# Side-chain swaps in a nanobody against a bacterial toxin

The target was a bacterial toxin.

Target sequence: MEFEFDDAKSAANKIKHGISFDEAQAIWEDSAYLEIPAKTIDEPRNMIIGLIGNKHWSAVITYRDDRIRLISVRRSRIEEIELYESI

Starting nanobody, numbered sequentially like the target: EVQLVESGGGLVQPGGSLTLSCAASGSSITNYLMAWYRQAPGKKRELVAGIDGHGQAQYMDSVKGRFTISRDNAKNSVYLQMNSLRAEDTAVYYCAAEVVGPDGRLETYWGQGTLVTVSS

Predicted starting complex, target first:
């Protein structure tokens, strides 16, 4: 699994949400992560909900060929956690 | 935008089998997280089974080994094969689709439900 991202966006994400896109790659180590499509006008996007340690994170991504492009990552909202825990 | 219609419910004896179908229209469900929920009288709606866009399935403990969720993306449909039915499986079964809306919030699309009654 190969990842890509904009370095400036990753740094901004760390400031705003407390996680860089390098650190967020650990979400995919959660074998129970969820992938949910997102409605978009242009480029298709998906939300990934998963655990790093005991914290739930939600990442917005798009696929570029066989690579995953990280767009944003934040702590999961309560409704996202509830969905993750129900499955 | 996506509309879900369940079918296949009915009256069945314990130990019997039923196949529920969920036909989607309005949008392709190919990448959607699809699920079957059920609600028995006086009970909260509960997740029965889910299947993601990659085909990975999950089941509640009490139905594992008896129920099988599947999807047919060419028919824009999801199925629940229910075997070895028990009285406790009596409920209205709902098909659901999970998607993230334009505002970044989870949206759940629900069907109208199909009744399954397991009785001697």
């Amino acid at each position: 699994m190969e990842f890509e991202f904009d370095d400036a966006k990753s740094a901004a994400n760390k400031i705003k949400h407390g996680i860089s896109f390098d650190e967020a790659q650990a979400i995919w180590e959660d074998s129970a992560y969820l992938e949910i499509p997102a409605k978009t006008i242009d480029e298709p996007r998906n939300m990934i909900i998963g655990l790093i340690g005991n914290k739930h994170w939600s990442a917005v991504i798009t696929y570029r060929d066989d690579r995953i492009r990280l767009i944003s990552v934040r702590r999961s909202r309560i409704e996202e956690i509830e969905l993750y825990e129900s499955i | 935008e996506v509309q879900l219609v369940e079918s296949g419910g009915g009256l069945v004896q314990p130990g019997g089998s039923l196949t529920l179908s969920c036909a989607a229209s309005g949008s392709s469900i190919t990448n959607y997280l699809m699920a079957w929920y059920r609600q028995a009288p006086g009970k909260k709606r509960e997740l029965v089974a889910g299947i993601d866009g990659h085909g990975q399935a999950q089941y509640m403990d009490s139905v594992k080994g008896r129920f099988t969720i599947s999807r047919d993306n060419a028919k824009n449909s999801v199925y629940l094969q229910m075997n070895s039915l028990r009285a406790e499986d009596t409920a209205v079964y709902y098909c659901a689709a999970e998607v993230v809306g334009p505002d970044g919030r989870l949206e759940t699309y629900w069907g109208q439900g199909t009744l399954v009654t397991v009785s001697s």

All structures and binding changes here came from computational prediction, and none was measured.

## Round 1: E98D/G104H

In the nanobody's CDR3 loop, E98 rested against target L83, and the backbone of G104 hydrogen-bonded to target R77. Swapping both was predicted to be harmless but no improvement, so the starting sequence remained the working design.

The shorter D98 only grazed the target, while the backbone bond from position 104 moved to target R74. Binder Y32 and V99 also drew away from target P37, apparently at little cost.

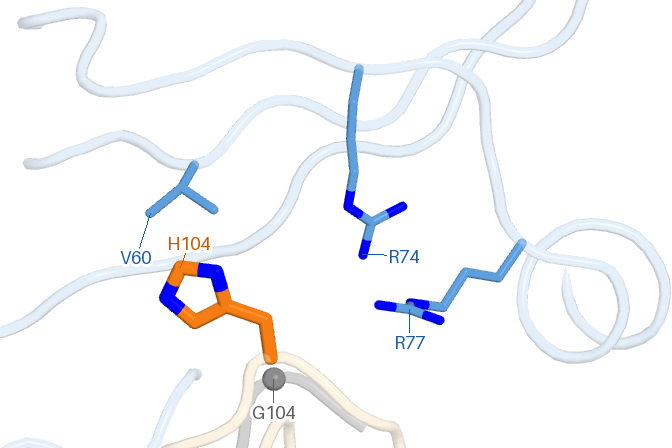
G104H beside target V60, R74 and R77, with the old side chain gray, the new one orange and target residues blue. Dashes in these pictures mark polar contacts in a single prediction; the text counts only contacts that most of the models share.

## Round 2: L33F

L33, in CDR1, lay against target L83 and I87. Phenylalanine here was predicted to be very helpful, and L33F entered the working design.

The ring settled on different partners, L34 and I36 of a target strand. Binder H54 gained a hydrogen bond to target Y63, and binder Q58 reached target A32. Covering the hydrophobic strand probably seated the neighbouring CDR2 better, although it brought binder D52 near the similarly charged target E35.

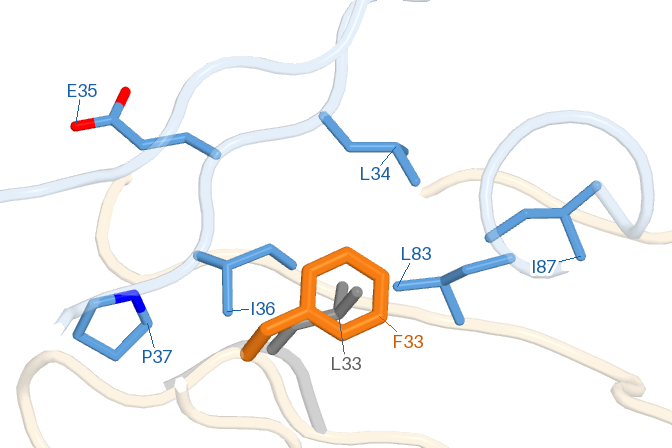
L33F among target L34, I36, L83 and I87.

## Round 3: Q58W/V100S

In CDR2, Q58 touched target A32 and I87 and hydrogen-bonded to the backbone of target Y33. In CDR3, V100 nestled among target I36, A38 and M47, pairing backbones with P37 and K39. The combination was predicted to be very harmful and was dropped.

W58 retained only I87. S100 preserved the backbone pairing but lost I36. Either the missing hydrogen bond or the reduced hydrophobic cover could have been responsible.

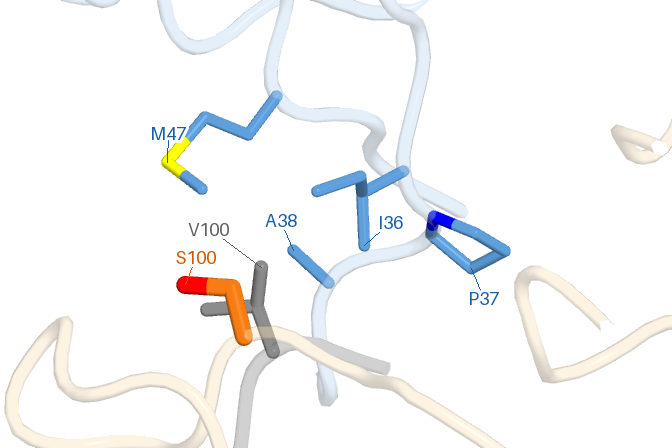
V100S with target I36, P37, A38 and M47.

## Round 4: Q58I

Binder Q58, with its contacts to target A32, Y33 and I87, was now swapped alone. Isoleucine was predicted to be very harmful, and glutamine stayed.

Like tryptophan, I58 touched only I87. A hydrocarbon side chain cannot hydrogen-bond to the Y33 backbone, which suggests that glutamine's amide mattered. The same loss might explain much of round 3, leaving the effect of V100S uncertain.

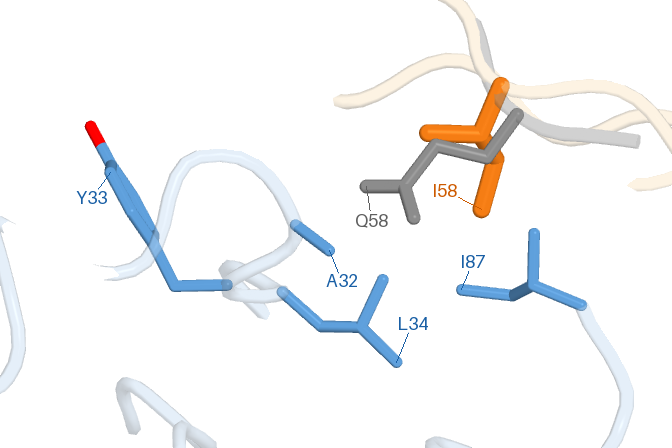
Q58I near target A32, Y33, L34 and I87.

## Round 5: G50R/Y109F

G50 of CDR2 just skimmed target I87, while Y109 of CDR3 leaned on target K39 and hydrogen-bonded to it. Together the swaps were predicted to be harmful, and neither was kept.

R50 reached target L34 and hydrogen-bonded to S86 and the L83 backbone, but binder Q58 lost its hold on target A32 and Y33. F109, lacking a hydroxyl, gave up the bond to K39. The new contacts seemingly did not repay these losses.

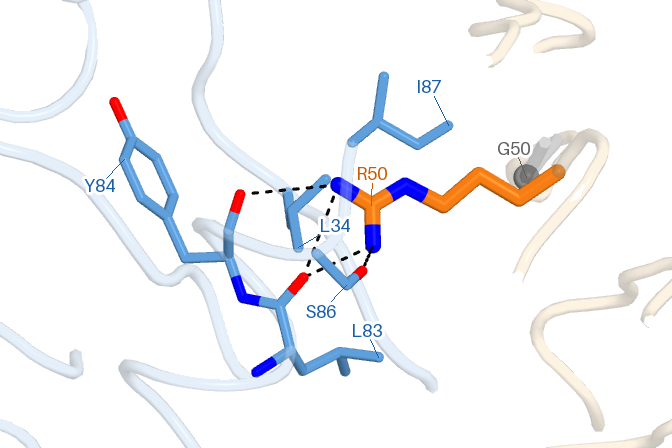
G50R with target L34, L83, S86 and I87.

## Round 6: E98Y/V99E

In the working design, E98 met target I36 and L83, and V99 lay along target P37, A38 and K39. This pair was predicted to be harmful and was set aside.

Y98 had the same partners as before, whereas E99 kept only K39 and formed no salt bridge with it. Binder Q58 again lost its bond to target Y33. That bond had disappeared in every harmful variant so far, hinting that changes in CDR3 could unsettle CDR2.

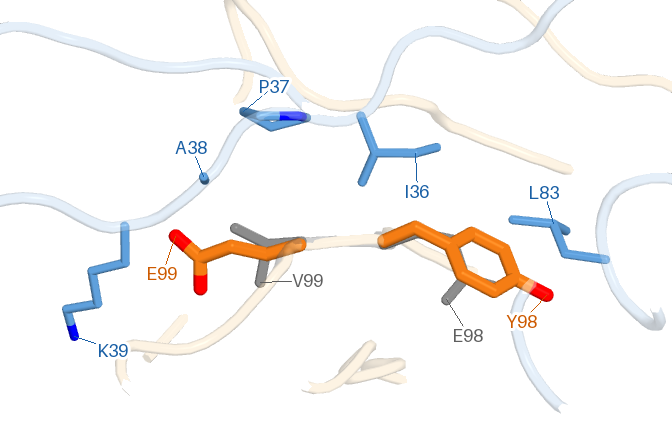
E98Y/V99E alongside target I36, P37, A38, K39 and L83.

## Round 7: H54N/G104Y

Binder H54 hydrogen-bonded to target E35 and Y63, and the backbone of binder G104 to target R77. The swaps were predicted to be harmless, with no clear gain, so the working design stood.

N54 lost the histidine's bonds. Y104 hydrogen-bonded to target R45, touched V60 and bonded through its backbone to R74. A gain in one loop may have offset a loss in the other, or both changes may have mattered little.

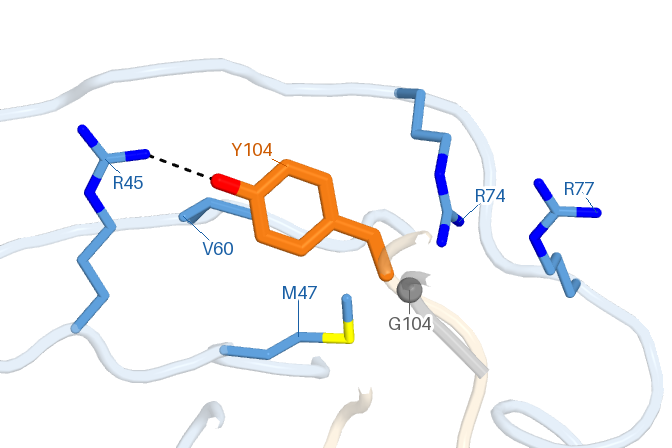
G104Y among target R45, V60, R74 and R77.

## Round 8: H54I/L106K

Binder H54 linked target E35 and Y63, while L106 of CDR3 sat against E79, E80 and L83 on a target helix. Replacing both was predicted to be very harmful, and the variant was discarded.

The nanobody could not be placed reliably, so there were no new contacts to interpret. Lysine might seem suited to the nearby glutamates, but burying a charge in place of leucine can be costly. The loss of histidine could also have contributed.

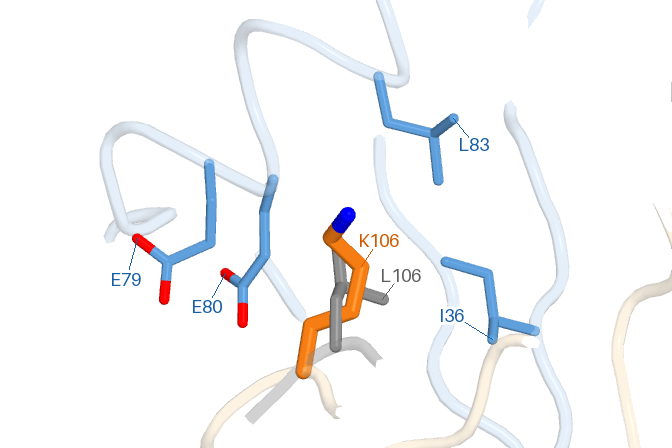
L106K with target I36, E79, E80 and L83.

## Round 9: L106N/Y109D

These swaps replaced binder L106, on the target helix, and binder Y109, beside target K39. They were predicted to be very harmful and were not carried forward.

Again the modelled complex was too uncertain to read. Both unreadable variants had put a polar residue at 106, consistent with a need for hydrophobic contact there, though neither isolated that swap.

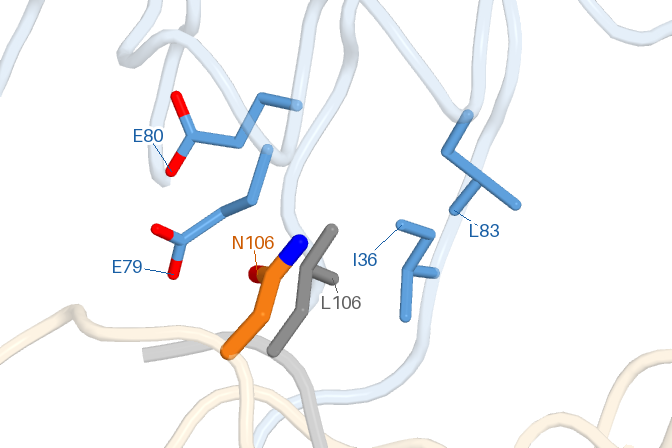
L106N with target I36, E79, E80 and L83.

## Round 10: R105D

R105 of CDR3 formed a salt bridge with target E79 while lying against the positively charged target R77. Reversing its charge was predicted to be harmless, but it offered no advantage and arginine was retained.

D105 mirrored the arrangement, bridging to R77 and sitting near the negatively charged E79. With opposite charges side by side on the target, either choice probably met a similar mix of attraction and repulsion.

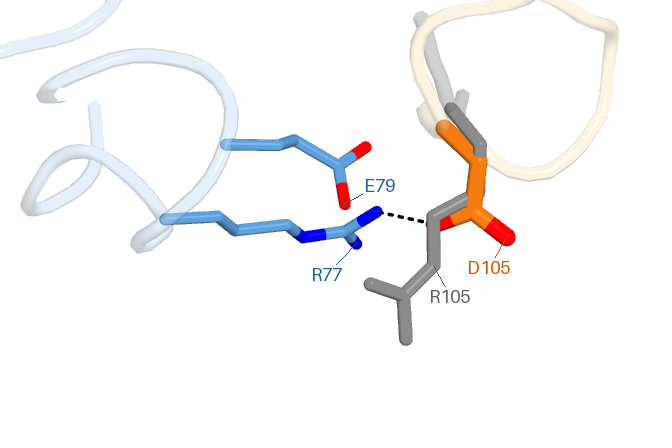
R105D beside target R77 and E79.

## Round 11: F33M/P102F

Binder F33 covered target L34 and I36, and P102 of CDR3 touched only target K39. This pair was predicted to be helpful, and both swaps joined the working design.

M33 contacted target I36 and L83, while F102 spread across target K39, T40 and I41. Binder L106 also reached I36. Plausibly the flexible methionine preserved enough hydrophobic contact while the new ring covered more of the target loop, but their contributions could not be separated.

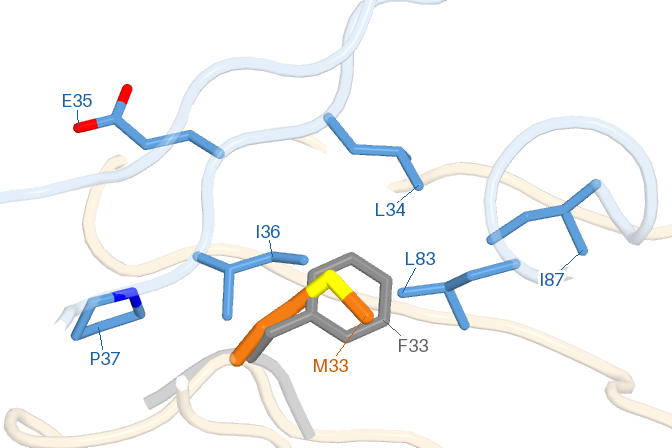
F33M among target L34, I36, L83 and I87.

## Round 12: D52E/L106I

D52 of CDR2 sat near target E35, and binder L106 fitted among target I36, E79, E80 and L83. These chemically conservative swaps were predicted to be very harmful, leaving the working design unchanged.

The longer E52 pressed against E35, acid against acid, and binder H54 lost its bonds to target E35 and Y63. I106, which branches closer to the backbone than leucine, kept only E80 and L83. Binder M33 also lost target I36. Repulsion, poorer fit or both could explain the result.

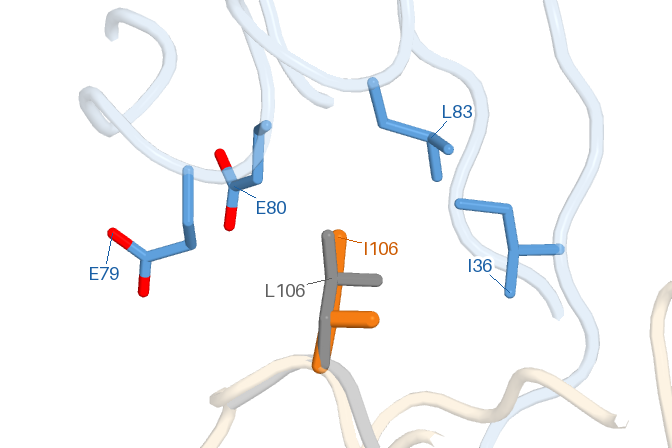
L106I near target I36, E79, E80 and L83.

## Round 13: L106F

Here binder L106 alone was swapped, in its niche between target I36 and the helix residues E79, E80 and L83. Phenylalanine was predicted to be very harmful, so leucine stayed.

F106 touched the same residues, but binder H54 lost its bond to target Y63 and binder Q58 left target A32. The bulkier ring may have shifted the nanobody. Hydrophobicity alone appeared insufficient at 106, where size and shape probably counted too.

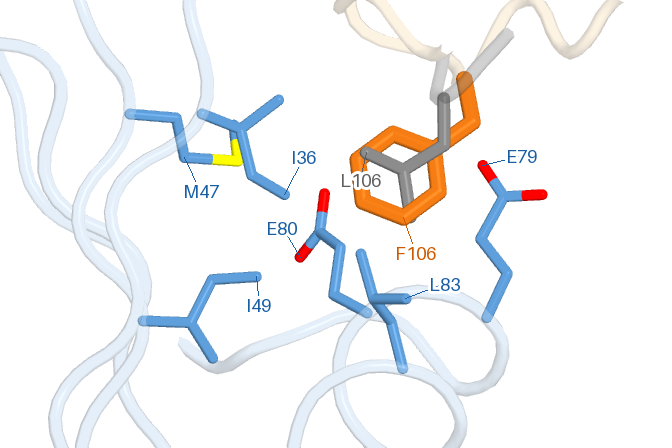
L106F amid target I36, M47, E79, E80 and L83.

## Round 14: G104F

By now binder G104 made only glancing contact with target M47, R74, R77 and E80. The swap was predicted to be harmful and was not adopted.

F104 reached target V60, while binder Q58 lost target A32. These contacts did not clearly explain the outcome. Bulk alone seemed an unlikely cause, since histidine and tyrosine had been tolerated here in paired swaps. Both had made a backbone bond to R74 that phenylalanine lacked.

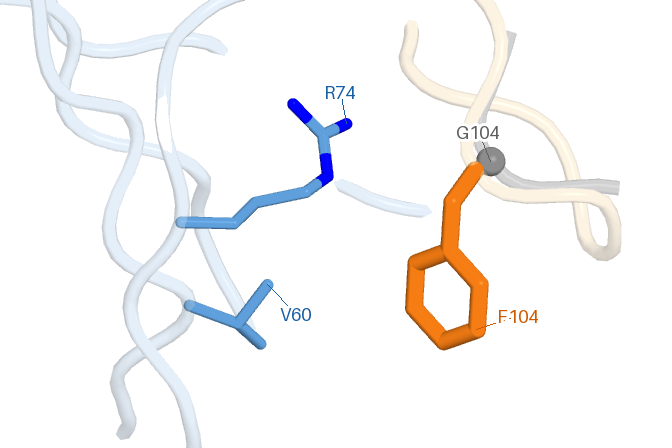
G104F beside target V60 and R74.

## Round 15: V100M/F102Y

Binder V100 contacted target I36, A38 and M47, and binder F102 lay over target K39, T40 and I41. The pair was predicted to be harmless without being an advance, so neither swap was kept.

M100 traded I36 for target V60 and maintained the backbone pairing with target P37 and K39. Y102 covered the same residues as phenylalanine. Both sites seemed to allow some variation that preserved the pairing and the aromatic cover.

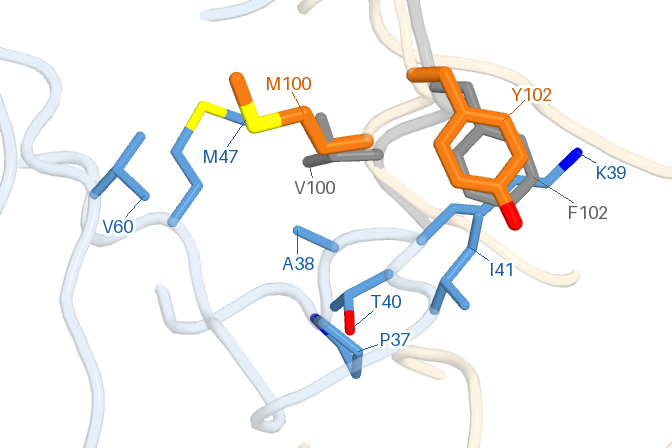
V100M/F102Y with target A38, K39, T40, I41, M47 and V60.

## Round 16: Q56R/E98I

Q56 of CDR2 scarcely reached target S31, and binder E98 now only brushed target I36, P37 and L83. The two swaps were predicted to be helpful and entered the working design.

R56 lay against target Y33 and hydrogen-bonded to the backbones of S31 and Y33. I98 settled on L83, which binder M33 released. Arginine's reach probably suited the exposed backbone, and isoleucine removed a charge from hydrophobic surroundings, though either swap might have supplied most of the gain.

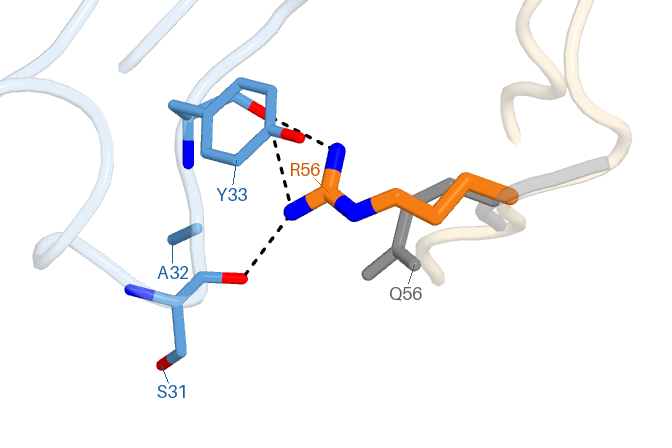
Q56R beside target S31, A32 and Y33.

## The final design and what this target wants

The best design came from round 16. It carried L33M/Q56R/E98I/P102F and was predicted to bind far better than the start.

Final sequence: EVQLVESGGGLVQPGGSLTLSCAASGSSITNYMMAWYRQAPGKKRELVAGIDGHGRAQYMDSVKGRFTISRDNAKNSVYLQMNSLRAEDTAVYYCAAIVVGFDGRLETYWGQGTLVTVSS

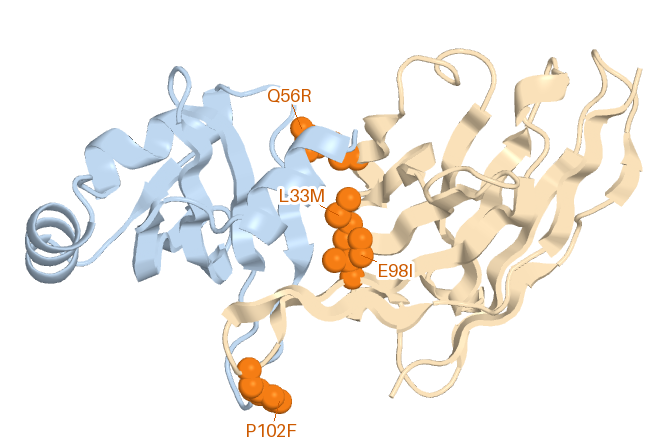
The whole final complex, with the target pale blue, the binder pale orange and side chains that differ from the start as orange spheres.

The predictions favored well-fitted hydrophobic side chains around target I36 and L83. On the binder, that meant leucine at 106, methionine or phenylalanine at 33 to reach I36, and isoleucine at 98, which was tested only alongside R56. Along target P37 to I41, they favored backbone pairing from binder position 100, with valine or methionine there, and an aromatic ring at 102 in the company of M33. Binder E107 and Y109 supplied polar partners for target K39.

In CDR2, the predictions favored hydrogen-bonding side chains: Q58 and R56 for the target backbone from S31 to Y33, and H54, possibly replaceable, for target E35 and Y63. Either charge was tolerated at binder position 105.

The clearest things to avoid in the binder were a hydrophobic replacement for Q58 and phenylalanine at 104 or 106. Every other replacement of L106 also fared badly, as did arginine at 50 and a longer acid at 52, although those came only in pairs. Added contacts tended to be favored when they left the existing hydrogen bonds and close fit intact.